# A minibinder against an XRE-family transcriptional regulator

Our starting design is a helical minibinder of 76 residues, and its target is an Actinomycetes transcriptional regulator with an XRE-family helix-turn-helix domain.

The target: MNSLPSDTFTRLLRIERERQRISQAELARRMAGTLGTNVDPTAVTRIEQQTRAVRLDEAVAMATALGVPLAALLAEDQVGENEALKQRYLVELAAAQRQWEQSRQEIGRLTSLIQSLSVPRSGSVDQEDH

The starting binder: SEEEEEEEEIEFFFVMLEDLLSFLREGDEEKFMKDLEFYASFNPRVRRLLEEAKKKGLSIEEMIDEFMEELEKLMQ

Two binder helices make the interface. Helix 1 runs from the target's T42 and R46 to its R21, while helix 2 lies over the target's A25, R29 and P41. Every structure and outcome here is computed, so real binding may differ. We compare each variant with the baseline, the best design so far.

## Helix 1 and the target's arginines

We begin with F23Q+E26S. The binder's F23 rests on target R21, I22 and S23, and its E26 forms a salt bridge with R21. Predicted binding is judged far worse than the starting design's. No reliable pose emerges, perhaps because both holds on R21 go at once.

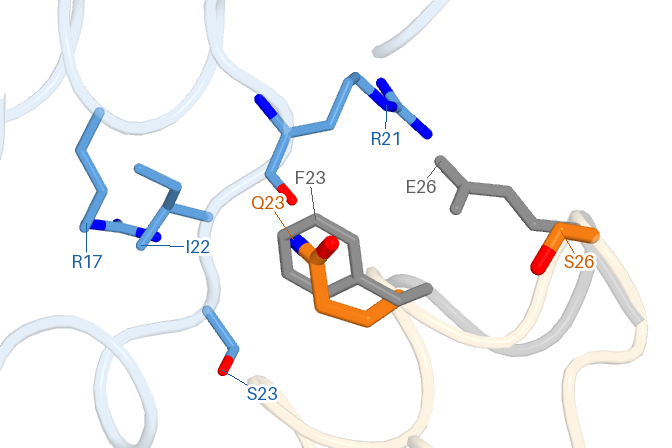
F23Q+E26S is overlaid on the earlier pose near target R21, I22 and S23, with old side chains gray, new ones orange and target residues blue. Here and below, any dashes link polar atoms that lie close in one sampled model; only those that persist from model to model count as bonds in the text.

Next is E11K+R25K. Binder E11 pairs with target R46, and binder R25 sits near the like charge of target R21. The computed verdict is sharply reduced binding, with no dependable pose. Reversing the charge facing R46 is the likelier cause, though we cannot separate the two mutations.

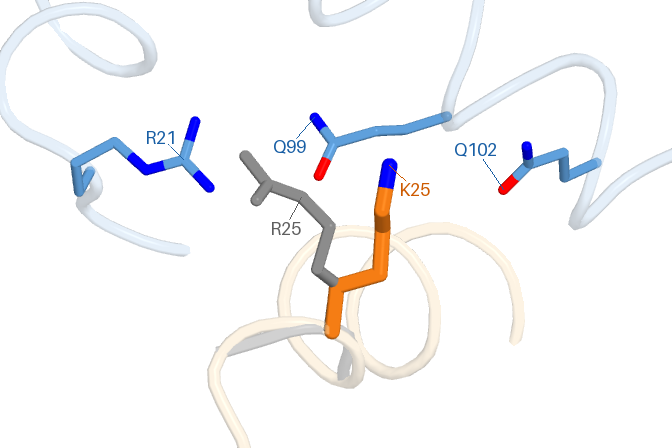
R25K is shown on the earlier pose with target R21, Q99 and Q102.

Now consider D19V. The binder's aspartate touches target S23 and Q24 and hydrogen-bonds to the backbone of Q24 and A25. The prediction is strongly unfavorable, and the binder's placement becomes uncertain. Aspartate is well suited to capping the exposed backbone amides at the start of a helix, which valine cannot do.

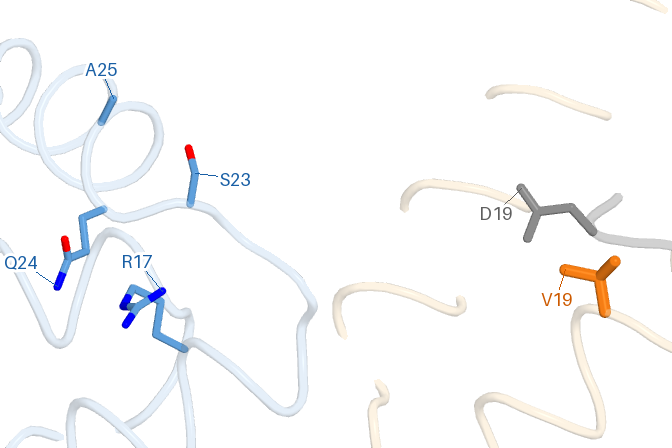
D19V appears beside target S23, Q24 and A25.

F12M+D19E changes that same aspartate along with binder F12, which leans on target T42. This variant is expected to bind less avidly than the baseline, and its pose is unsettled. Glutamate keeps the charge but may reach too far for those backbone bonds; the methionine could also contribute.

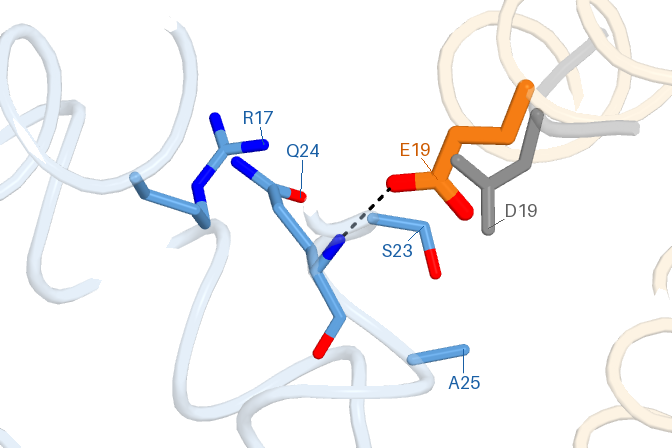
D19E is drawn with target S23, Q24 and A25.

## Helix 2 and its neighbors on helix 1

Across the interface, F38Y alters a binder ring that lies against target A25, A28, R29 and P41. It is predicted to enhance affinity. Tyrosine keeps all that packing and adds a hydrogen bond to the backbone of target V39, which probably explains the gain. We carry F38Y forward.

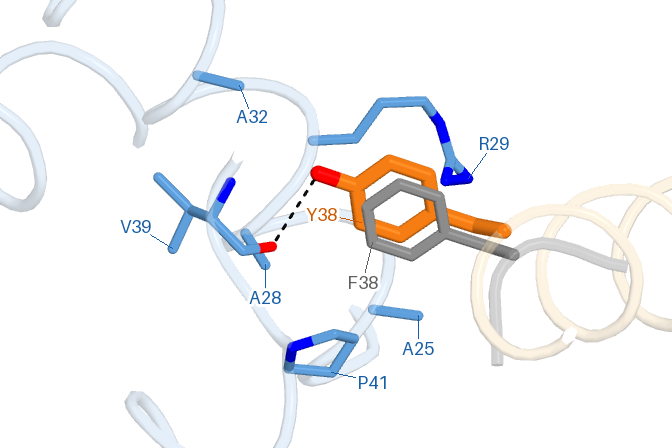
F38Y sits among target A25, A28, R29, V39 and P41.

In V15P+D35E, the binder's V15 starts out touching target T42 and T45. Its D35 hydrogen-bonds to target S23, touches A25 and pairs with R29, close to the target's own negative E26. Together, the mutations appear to disfavor predicted binding heavily, leaving no trustworthy pose. Proline may kink helix 1, and the longer acid may fit its partners poorly.

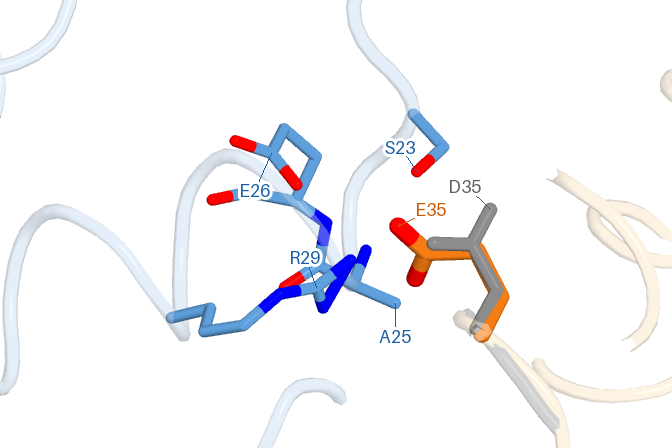
D35E is overlaid on the earlier pose beside target S23, A25, E26 and R29.

E26A+Y38K replaces the binder's salt-bridge partner for target R21 and its tyrosine over target P41. Modelled binding comes out far below the baseline, without a settled pose. Besides the lost bridge, lysine probably covers the tyrosine's patch poorly and brings positive charge near target R29.

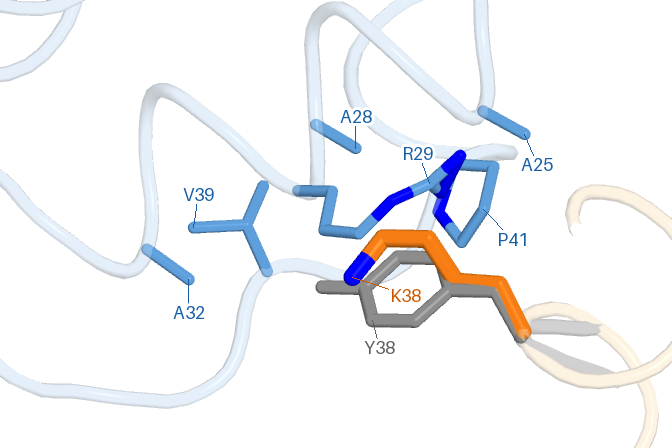
Y38K is placed on the earlier pose among target A28, R29, V39 and P41.

E26W+Y39W revisits the bridge to target R21 and also changes binder Y39, which contacts target A25 and P41. The predicted verdict is essentially unchanged binding. Binder W26 now lies against R21, and W39 keeps the tyrosine's contacts and reaches target T42, which binder V15 stops touching. New packing may offset the lost bridge. The baseline stands.

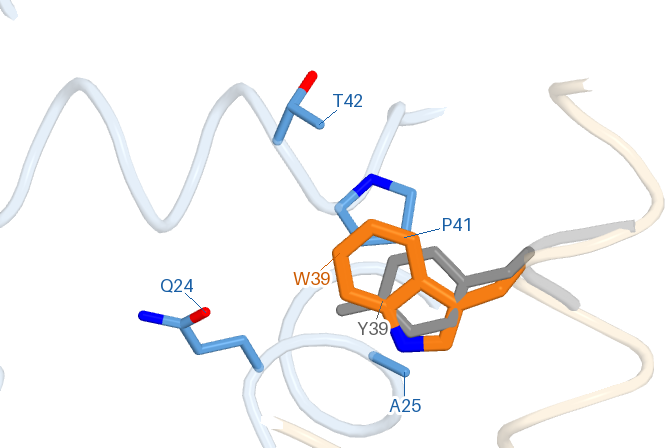
Y39W is shown with target A25, P41 and T42.

## Facing the target's loops

D19M returns to the binder aspartate that bonds to the backbone of target Q24 and A25. The computed effect is very unfavorable, with no clear placement. Methionine is flexible, but it presumably cannot stand in for the carboxylate's hydrogen bonds.

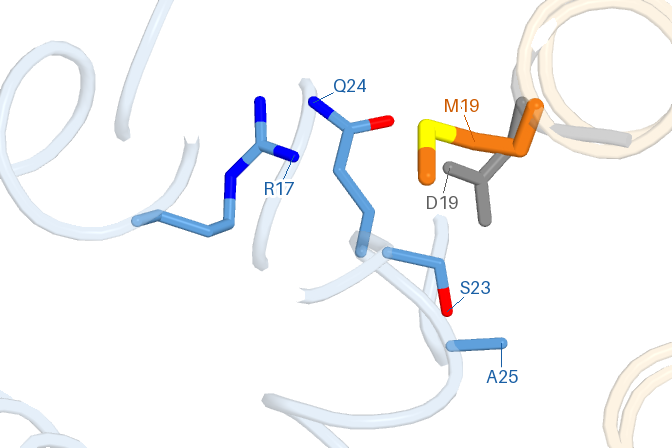
D19M is laid onto the earlier pose by target S23, Q24 and A25.

D19K+F23S changes this aspartate together with the binder ring covering target R21, I22 and S23. The model expects much weaker binding than the baseline and finds no convincing pose. Lysine's side chain cannot accept the backbone bonds, and serine is probably too small to cover the loop.

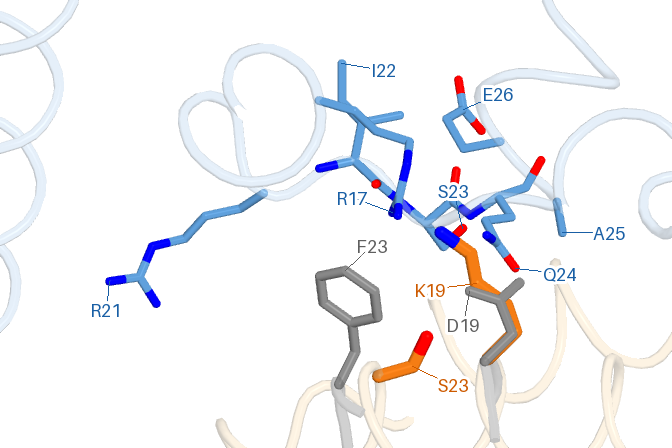
D19K+F23S is overlaid on the earlier pose near target R17 and R21 through E26.

Then comes F42N+D65E. Binder F42 lies along the target's N38, V39, D40 and P41, while binder D65, on helix 4, has no lasting target contact. The pair is predicted to raise affinity. Binder N42 hydrogen-bonds to target N38 and still touches P41. A small amide may suit this partly polar loop, although neither mutation is tested alone. Both join the baseline.

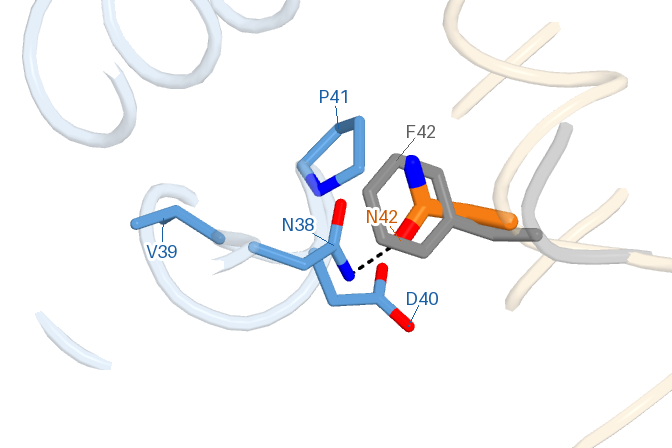
F42N faces target N38, V39, D40 and P41.

## Along helix 1, with positions outside the interface

F12H swaps the binder ring resting on target T42. On its own, it appears to disfavor binding in the model. Histidine keeps that contact and hydrogen-bonds to target R46. Binder E8 replaces E11 as R46's salt-bridge partner, and binder V15 leaves T42. The new bond seems not to repay the loss of a larger, greasier ring.

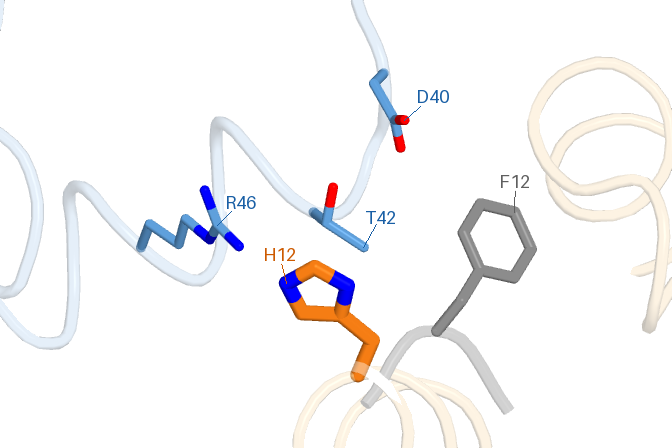
F12H is drawn with target D40, T42 and R46.

F12H+L36A repeats that swap against target T42 and shortens binder L36, a helix 2 residue with no persistent target contact. Predicted binding is judged worse than the baseline. Histidine still touches T42, while binder V15 again loses it. The alanine makes no steady contact and evidently offers no rescue.

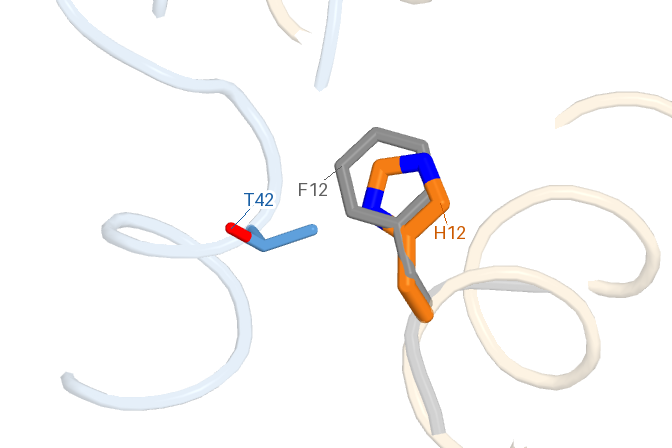
F12H appears beside target T42, with the old binder laid onto the new pose.

F12H+I60P pairs the same swap at target T42 with a change to binder I60, on helix 4 and out of contact with the target. The computed verdict is greatly reduced binding. Histidine stays on T42, and binder E18 and D19 gain hydrogen bonds to target Q24, but binder F23 slips off R21 and I22. Since F12H alone costs less, proline probably adds harm by disturbing the binder's fold.

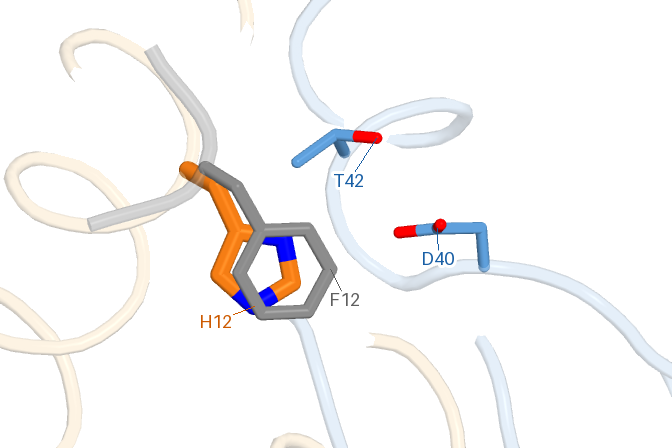
F12H is shown next to target D40 and T42.

E26S changes only the binder glutamate that pairs with target R21. The prediction is unfavorable. Serine makes no lasting contact, so it seems to give up the bridge without the packing that tryptophan supplies.

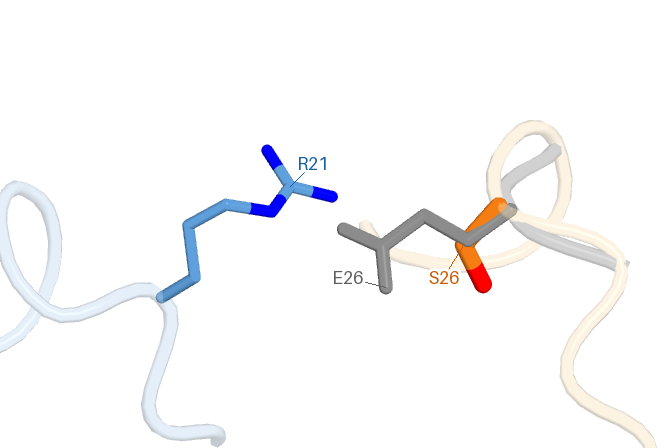
E26S is drawn opposite target R21.

V15A+M75Q trims the binder valine that meets target T42 and T45, and replaces binder M75, which has no stable target contact on helix 4. This variant is expected to bind more avidly than the baseline. Alanine touches only T45, and glutamine still makes no steady contact. The contacts do not explain the gain, and either mutation could be responsible. We keep both.

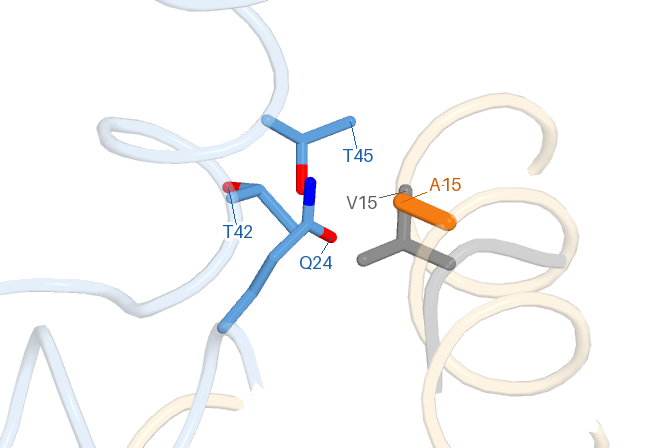
V15A is shown with target Q24, T42 and T45.

## What this target wants

The best design carries V15A+F38Y+F42N+D65E+M75Q. It has a confidently modelled interface and is predicted to bind far better than the start.

Its sequence: SEEEEEEEEIEFFFAMLEDLLSFLREGDEEKFMKDLEYYASNNPRVRRLLEEAKKKGLSIEEMIEEFMEELEKLQQ

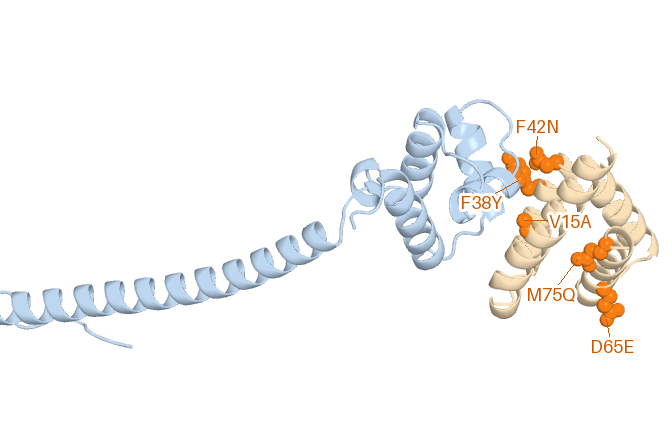
The whole complex shows the target in pale blue, the binder in pale orange and the side chains that differ from the start as orange spheres.

On binder helix 1, the predictions favor aspartate at 19 to meet the backbone of target Q24 and A25; every variant replacing it fares worse. They favor phenylalanine over histidine at 12, against target T42, and accept alanine at 15. Around target R21, they support phenylalanine at 23, though it is only changed in pairs, and a side chain at 26 that engages the arginine: glutamate, or possibly tryptophan.

On helix 2, the clearest preference is tyrosine at 38, which both packs and bonds to the target's backbone. The best design also keeps D35 between target S23 and R29, an aromatic ring at 39 over target A25 and P41, and asparagine at 42 facing target N38, although none of these is tested alone.

The predictions caution against prolines in the binder's helices, even away from the interface, against lysine facing the target's arginines, and against shrinking the side chains that hold R21.